Q: The target is bacterial peptide deformylase: MNQTSDAYTIAQLGHAVLREVASEVDNIHSDECQQLIKTMMLAVEEAGGVGIAAPQIHHSLRIFIICSKPNARYPDAPLMRPTAIINPEILHCSNEKTKGWEGCLSVPSLRGLVPRHDQITVRYYDQQGELQQKELTGFIARIFQHELDHLNGLTFIDQVETTRDLISEVEWYRQFAAAQS

The starting minibinder is: MDKIIERKVSAKELDDAIYFVAANPDLGIEGKETYVEGDNVVFEVRYKGVILLLSAPIEDIINSYYI

Backbone model:
């Protein structure tokens, strides 16, 4: 009936899978890989997220989804089609970095102000197994770097400059209420 | 003289509305804005003399995802 009925849970910070370096995908066309991608796309959609990495659903493989779209947390996020990123690498990154607020499903109720490279040149395989090379900037570049960290056993908590750059999600919403009536 | 329509919605309905407006740029929307008012996130849409205000509590937005 529905392939999205497969059970999945979101790994929480402290779980060993989030600290592993994920394995390369050998056969992108396999039923297992394609089913995993479908599950990940469902998971990120149900969570209302802009990205998810396979380790976050307990699969230690080098796959993540980027699905930037405007929402209550990121009203200005660029709209794009959900895109699977397989065996990614960063070929070049800018010297310039910008701090931005990040959160993830594996660290609930917290956000961190994280410096990320403004521009990156990346290479990856898409869901059809085709090699892609792109320059990414802004929010999309931030998502890419965030999700790639998950594949290397890191979260945004590891990337803040100081723990003083962490904030509760409730307080994050309240502090960015520039249009308070 | 704008007519104001206010509607409390679920966190998912709020996200769906924001997405729908972004995905359909030809709707003739005259203005849109997302902001916080008190304990709510508000999505404001201006269309042909109507101001639609969709709101959801911050708590519902934070807790709407299974984590």
């Amino acid at each position: 009936m529905n392939q999205t009925s497969d059970a999945y849970t979101i790994a929480q910070l402290g779980h060993a899978v989030l600290r592993e370096v994920a394995s390369e995908v050998d056969n992108i066309h396999s039923d297992e890989c394609q089913q995993l991608i479908k599950t990940m796309m469902l998971a990120v959609e149900e969570a209302g997220g802009v990205g998810i990495a396979a380790p976050q659903i307990h699969h230690s493989l080098r796959i993540f989804i980027i699905c930037s779209k405007p929402n209550a947390r990121y009203p200005d996020a660029p709209l794009m089609r959900p895109t699977a990123i397989i065996n990614p690498e960063i070929l070049h990154c800018s010297n310039e970095k910008t701090k931005g607020w990040e959160g993830c499903l594996s660290v609930p109720s917290l956000r961190g102000l994280v410096p990320r490279h403004d521009q990156i040149t990346v290479r990856y395989y898409d869901q059809q197994g085709e090699l892609q090379q792109k320059e990414l900037t802004g929010f999309i570049a931030r998502i890419f770097q965030h999700e790639l960290d998950h594949l290397n056993g890191l979260t945004f908590i590891d990337q803040v400059e100081t723990t003083r750059d962490l904030i509760s999600e409730v307080e994050w919403y309240r502090q960015f209420a520039a249009a308070q009536s | 003289m704008d007519k104001i329509i206010e509607r409390k919605v679920s966190a998912k309905e709020l996200d769906d509305a924001i997405y729908f407006v972004a995905a359909n740029p030809d709707l003739g929307i005259e203005g849109k804005e997302t902001y916080v008012e008190g304990d709510n996130v508000v999505f404001e849409v201006r269309y042909k003399g109507v101001i639609l205000l969709l709101s959801a509590p911050i708590e519902d937005i934070i807790n709407s995802y299974y984590i």

A: All structures and outcomes here are computed predictions, untested by experiment.

Q: The first trial is L14A/A23V/E33I/I61R, on a starting binder with no reliable pose to read contacts from. What happens?

A: It ranks lower than the start. It has no reliable pose either, so contacts cannot explain the difference.

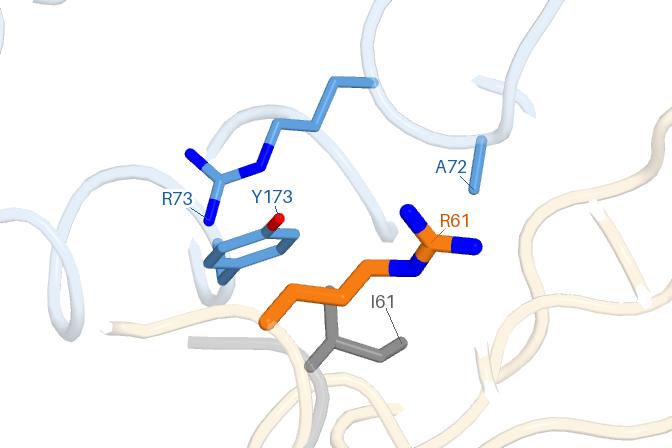
I61R near the target's Ala72, Arg73 and Tyr173, with the old side chain gray, the new one orange and target residues blue. Only one of the repeated predictions is pictured each time, with dashes for its possible hydrogen bonds; only those that persist from model to model count as bonds in the text.

Q: What about E33K/Y66G, again without known contacts for the old residues?

A: Predicted affinity rises, and this becomes the running best. A defined pose appears, with binder Gly66 grazing the target's Leu105 and binder Lys33 making no lasting contact. Losing a bulky ring may let the binder's tail settle, but neither mutation is tested alone.

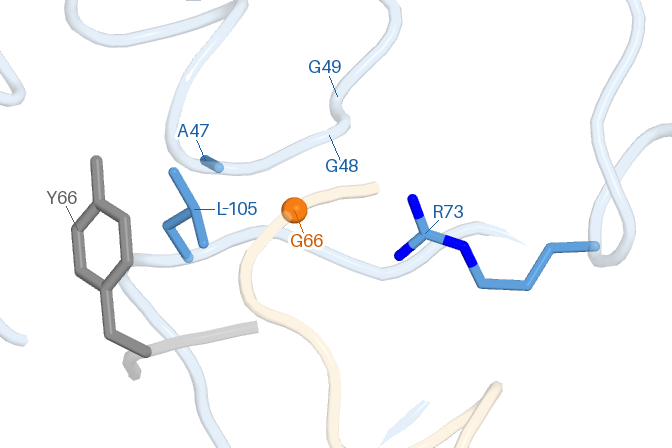
Y66G near the target's Gly49, Arg73 and Leu105, with the binders superimposed.

Q: Next is D15Q/A23G/V36Y/E59R. Binder Asp15 lies against the target's Asn71 and hydrogen-bonds to its Ala72 backbone. Binder Ala23 brushes target Leu79, binder Val36 meets target Ala177, and binder Glu59 has no steady partner.

A: Predicted binding is reduced, and the pose becomes uncertain. Glutamine may be too long to keep the aspartate's hydrogen bond, or tyrosine too bulky for the valine's place.

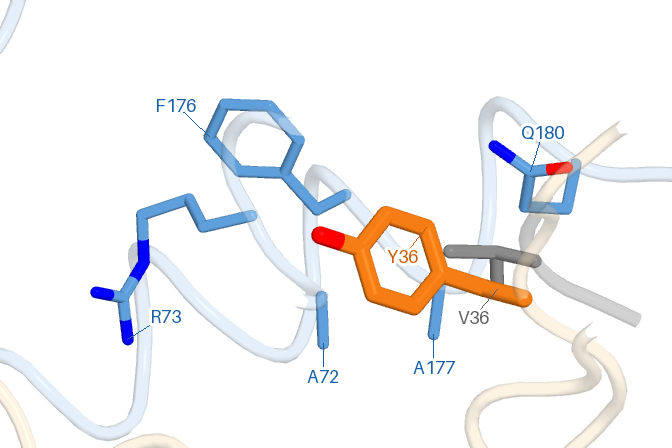
V36Y near the target's Ala72, Phe176 and Ala177.

Q: And D15V/I58L/E59Q/G66L? Besides binder Asp15, Glu59 and Gly66, this changes Ile58, a helix residue resting on the target's Tyr173.

A: Predicted affinity falls sharply, with no dependable pose. Valine has no side chain group for hydrogen bonding, and leucine may crowd the tail, though the causes cannot be separated.

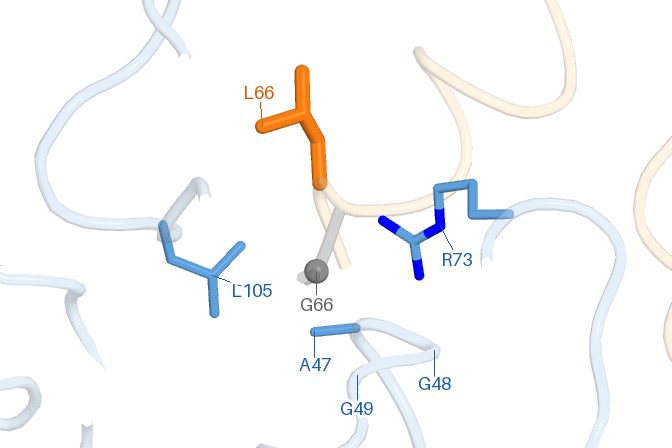
G66L near the target's Gly49, Arg73 and Leu105, with the binders superimposed.

Q: Y19A/I58Y changes binder Ile58 again, along with Tyr19, which lies against the target's Lys69 and Leu79. How does it fare?

A: The pair is predicted to be harmful, and the placement is unclear. Alanine probably gives up the ring's packing, while the new tyrosine may not fit against the target's helix.

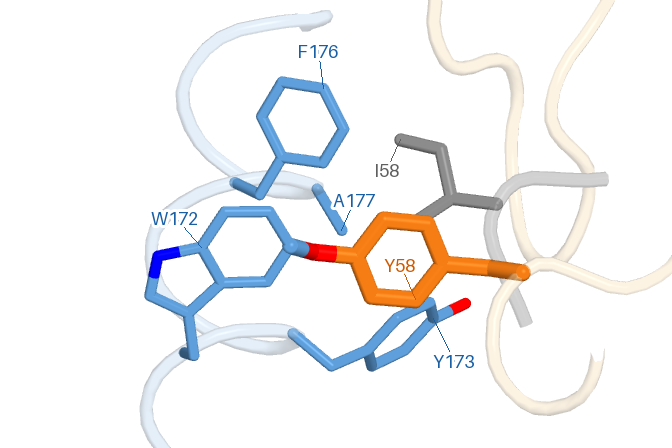
I58Y near the target's Trp172, Tyr173 and Phe176.

Q: What does T34N do? Binder Thr34 sits in a loop, touching the target's Pro75.

A: Predicted affinity increases, and the mutation is kept. Binder Asn34 hydrogen-bonds to the target's Tyr173 and Ala72 backbone, and pairs backbone to backbone with its Ala179. Its amide, both donor and acceptor, probably suits these polar partners. Binder Lys33 now reaches target Pro75 and Ala179, and the binder's Gly38 backbone bonds to target Arg174, although binder Tyr65 stops packing against target Ala47.

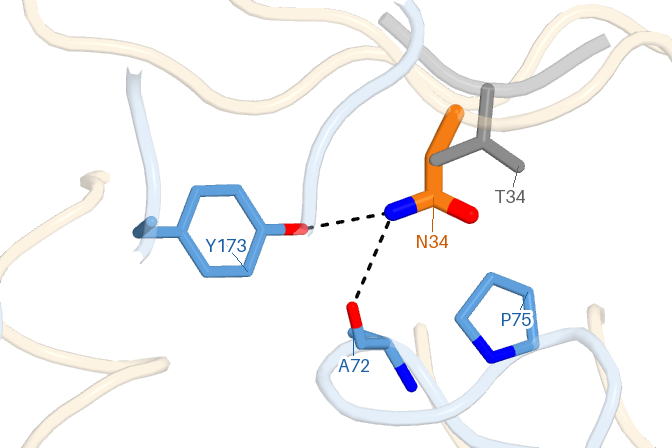
T34N near the target's Ala72, Pro75 and Tyr173, with the binders superimposed.

Q: Now Y35F/V41L/S64A/G66P. Binder Tyr35 skims the target's Ala178 and Ala179, and binder Val41 rests on its Tyr173. The backbones of binder Ser64 and Gly66 hydrogen-bond to its Arg73.

A: This ranks far lower than the running best and has no trustworthy pose. Proline is one suspect, since its rigid ring could prevent the tail from presenting its backbone to that arginine.

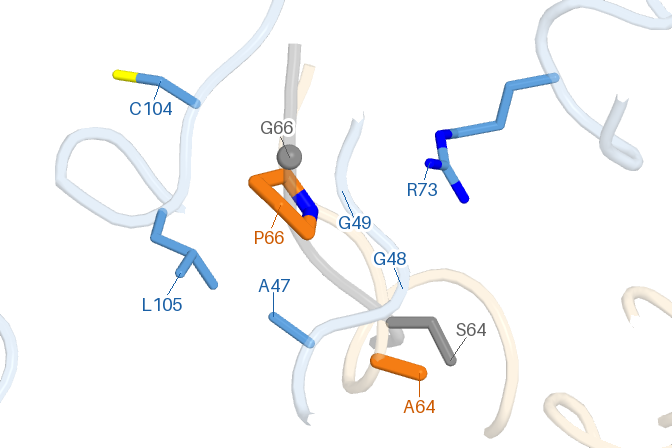
G66P and S64A near the target's Gly49, Arg73 and Leu105.

Q: What of I18V/Y19W/G38L? Binder Ile18 nestles against the target's Pro70, Asn71 and Ala72, binder Tyr19 covers its Lys69 and Leu79, and the binder's Gly38 backbone bonds to its Arg174.

A: Predicted binding is greatly reduced, with no settled pose. Resizing both helix side chains may spoil their fit to the target's loop, and leucine may strain a binder loop that needs glycine's flexibility.

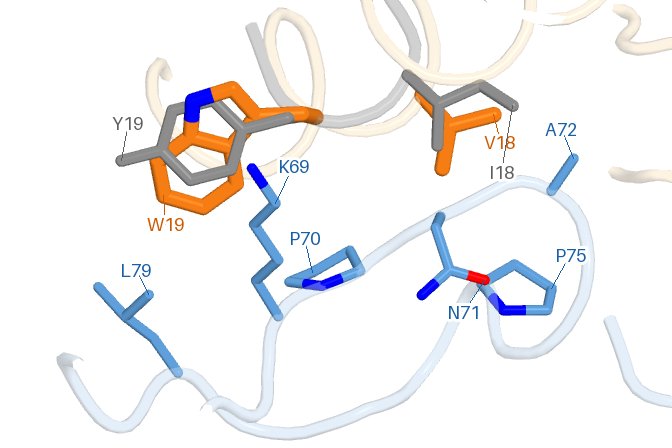
I18V and Y19W near the target's Lys69, Pro70, Asn71, Ala72 and Leu79.

Q: Then comes A23M/I61F. Binder Ala23 only brushes the target's Leu79, while binder Ile61 sits against its Ala72 and Tyr173.

A: Predicted affinity decreases. Binder Met23 packs against target Leu79, Phe61 keeps the isoleucine's partners, and Tyr65 regains target Ala47. However, binder Lys33 loses its contacts and Asn34 its bond to target Ala72, so the added bulk may displace that loop.

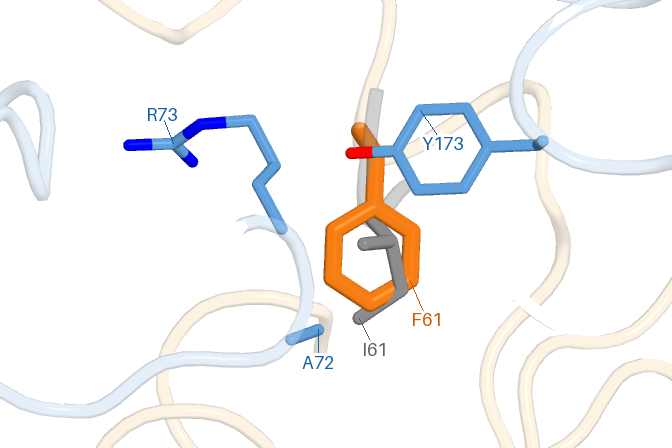
I61F near the target's Ala72, Arg73 and Tyr173.

Q: How about Y35I/Y65L/G66Q? Alongside binder Tyr35 and Gly66, it replaces Tyr65, which contacts the target's Leu105 and Pro108 and forms backbone hydrogen bonds with its Ala47 and Gly49.

A: Predicted affinity drops steeply, and the pose is unresolved. Every replacement of binder Gly66 so far has fared badly, suggesting little room there, though each came with other mutations.

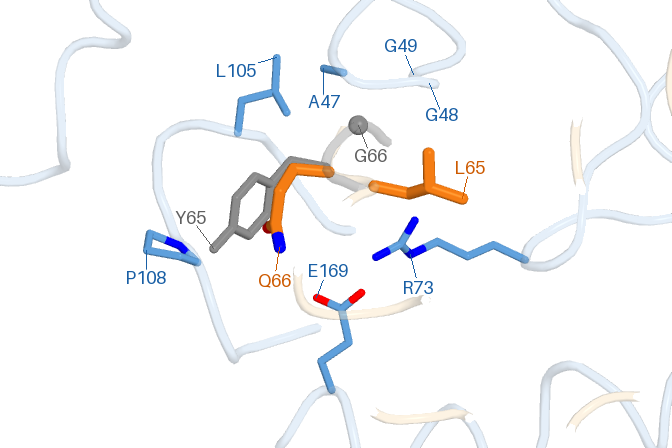
G66Q and Y65L near the target's Ala47, Arg73, Leu105 and Pro108.

Q: In S10T/I62V/S64G, binder Ser10 has no steady contact, Ile62 lies against the target's Glu169, Val170 and Tyr173, and the Ser64 backbone bonds to target Arg73. What is the result?

A: It ranks higher and is carried forward. Binder Thr10 remains unengaged, Val62 keeps target Glu169 and Tyr173, and Gly64 trades the hydrogen bond for light contact with target Ala47 and Leu105. Binder Ile58 gains target Val170, and binder Tyr65 gains target Ala47. The smaller residues may let the helix and tail seat more closely.

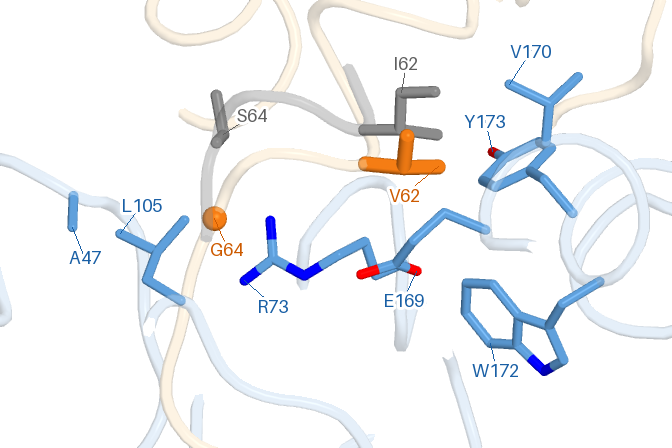
I62V and S64G near the target's Ala47, Leu105, Glu169 and Tyr173.

Q: And V62M alone, replacing the binder valine that meets the target's Glu169 and Tyr173?

A: It is predicted to be very harmful. Methionine keeps both partners and reaches target Arg73, but binder Ile58 and Ile61 lose target Tyr173. The longer side chain probably props the helix away from that ring, costing more than the new contact provides.

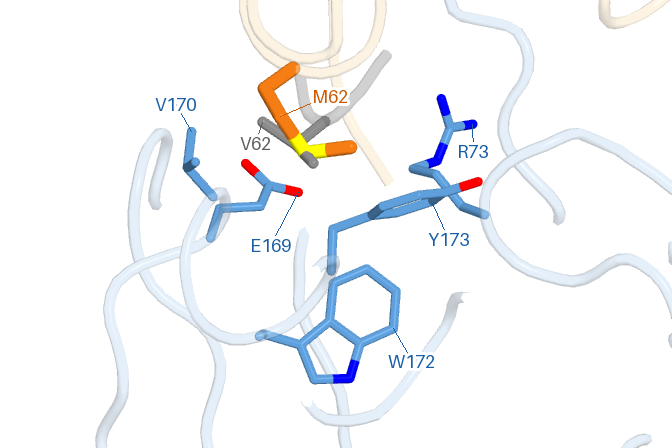
V62M near the target's Arg73, Glu169 and Tyr173.

Q: Next, L14Y/V36D/I58T. Binder Leu14 grazes the target's Ala72, binder Val36 rests on its Tyr173, and binder Ile58 spans its Val170, Tyr173 and Arg174.

A: Predicted binding is much reduced, and no clear pose remains. Charged aspartate and smaller, polar threonine are likely poor substitutes in the hydrophobic cluster around that target tyrosine.

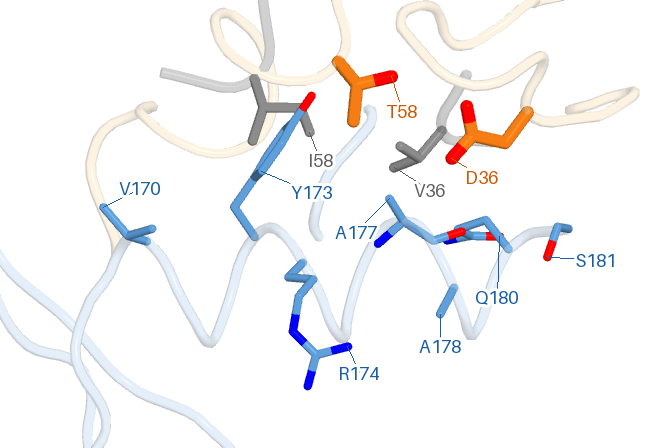
I58T and V36D near the target's Val170, Tyr173 and Arg174.

Q: What about A22V/V62R/Y65F/I67Y? Besides binder Val62, it changes Ala22, which meets target Pro70, and Tyr65, which meets target Ala47. It also replaces binder Ile67, tucked among the target's Val50, Glu102, Ile143 and His146, with a backbone bond to its Tyr74.

A: This ranks far lower, without a credible pose. Tyrosine may overfill the isoleucine's pocket, and arginine may be too long at binder position 62, as methionine seems to be.

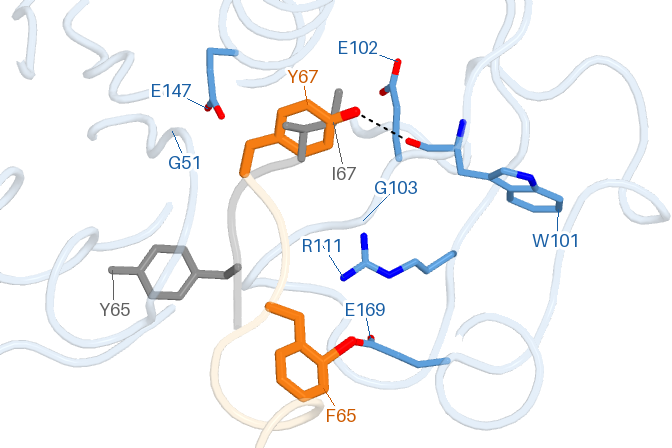
I67Y and Y65F near the target's Glu102, Gly103 and Arg111.

Q: In M1Q/V21I/F43Y/Y65R, binder Met1, Val21 and Phe43 have no lasting target contacts, while Tyr65 touches the target's Ala47. How does it do?

A: Predicted affinity rises, giving a new running best. Binder Arg65 hydrogen-bonds to the target's Ala47 backbone and lies along its Arg73, while the others stay unengaged. Arginine is a good donor for a backbone carbonyl and may explain the gain, but it is not tested alone.

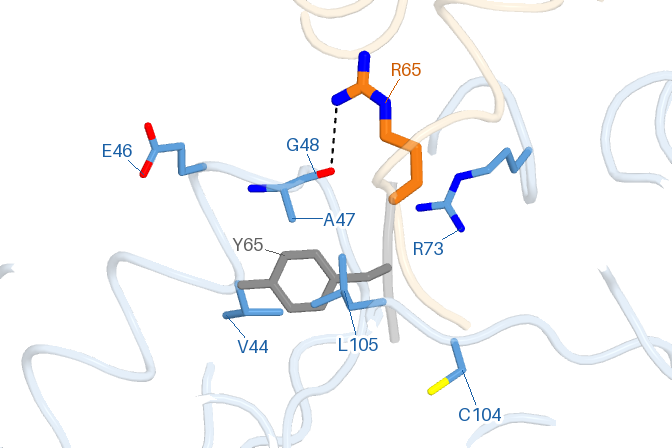
Y65R near the target's Ala47, Gly48 and Arg73.

Q: And N34S/V62R? Binder Asn34 bonds to the target's Ala72, Tyr173 and Ala179, while binder Val62 contacts its Glu169, Trp172 and Tyr173.

A: Predicted affinity decreases greatly, and the pose becomes unreliable. Serine may be too short to replace the amide, and a long side chain at binder position 62 is again suspect.

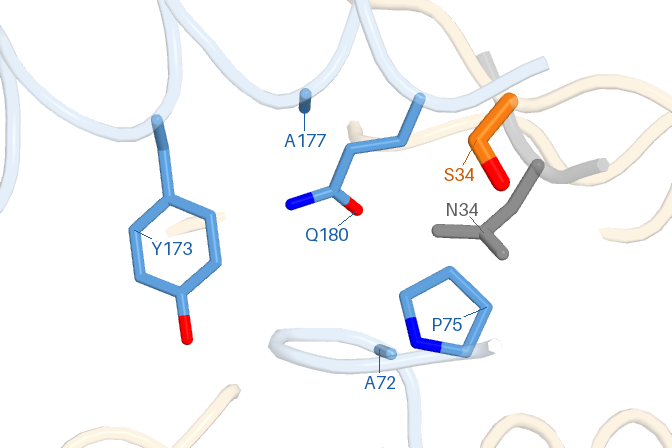
N34S near the target's Ala72, Pro75 and Tyr173.

Q: What does L14I/A23I/E37D/Y47H do? Binder Leu14 and Ala23 lightly touch the target's Ala72 and Leu79, respectively, and binder Glu37 and Tyr47 have no steady partners.

A: The set is predicted to be helpful and is kept. The new residues touch the target as little as the old, and binder Asn34 loses its bond to target Ala72, so the contacts leave the gain unexplained.

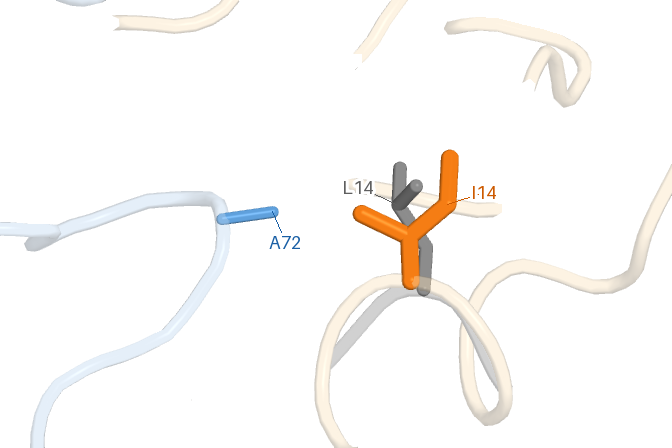
L14I near the target's Ala72.

Q: Which design is best overall?

A: That last one, which ranks far higher than the start and has a confidently predicted interface: QDKIIERKVTAKEIDDAIYFIAINPDLGIEGKKNYVDGDNVVYEVRHKGVILLLSAPIEDIVNGRGI

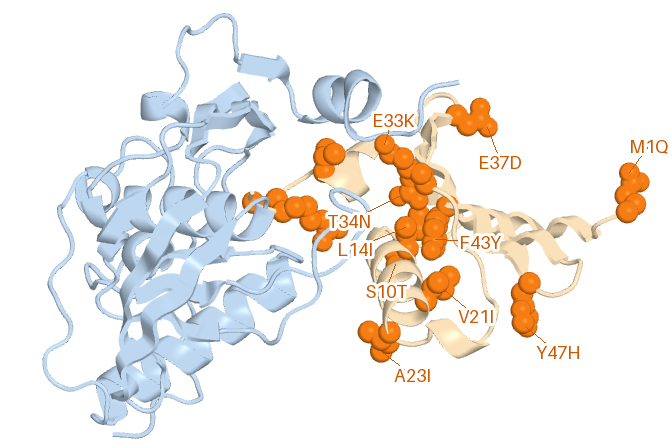
The final complex, with the target pale blue, the binder pale orange and side chains that differ from the start as orange spheres.

Q: What does this target want from a binder?

A: The predictions favor compact hydrophobic side chains around the target's Tyr173, supplied by binder Val36, Val41, Ile58, Ile61 and Val62. Beside them, binder Asn34 offers an amide to that tyrosine, while the Gly38 backbone and a salt bridge from Asp39 hold target Arg174.

Along the target's loop from Lys69 to Ala72, the models favor binder Asp15 for hydrogen bonding and Ile18, Tyr19 and Ala22 for packing. In the binder's tail, they favor Arg65 bonding to target Ala47, a small Gly66 offering its backbone to target Arg73 and Arg111, and an aliphatic Ile67 filling the pocket by target Val50, Ile143 and His146.

The clearest thing to avoid is a long side chain at binder position 62. Polar residues at binder positions 36 and 58, rings at 58, 61 and 67, and replacements for Gly66 also look unfavorable, though that evidence comes from combined mutations.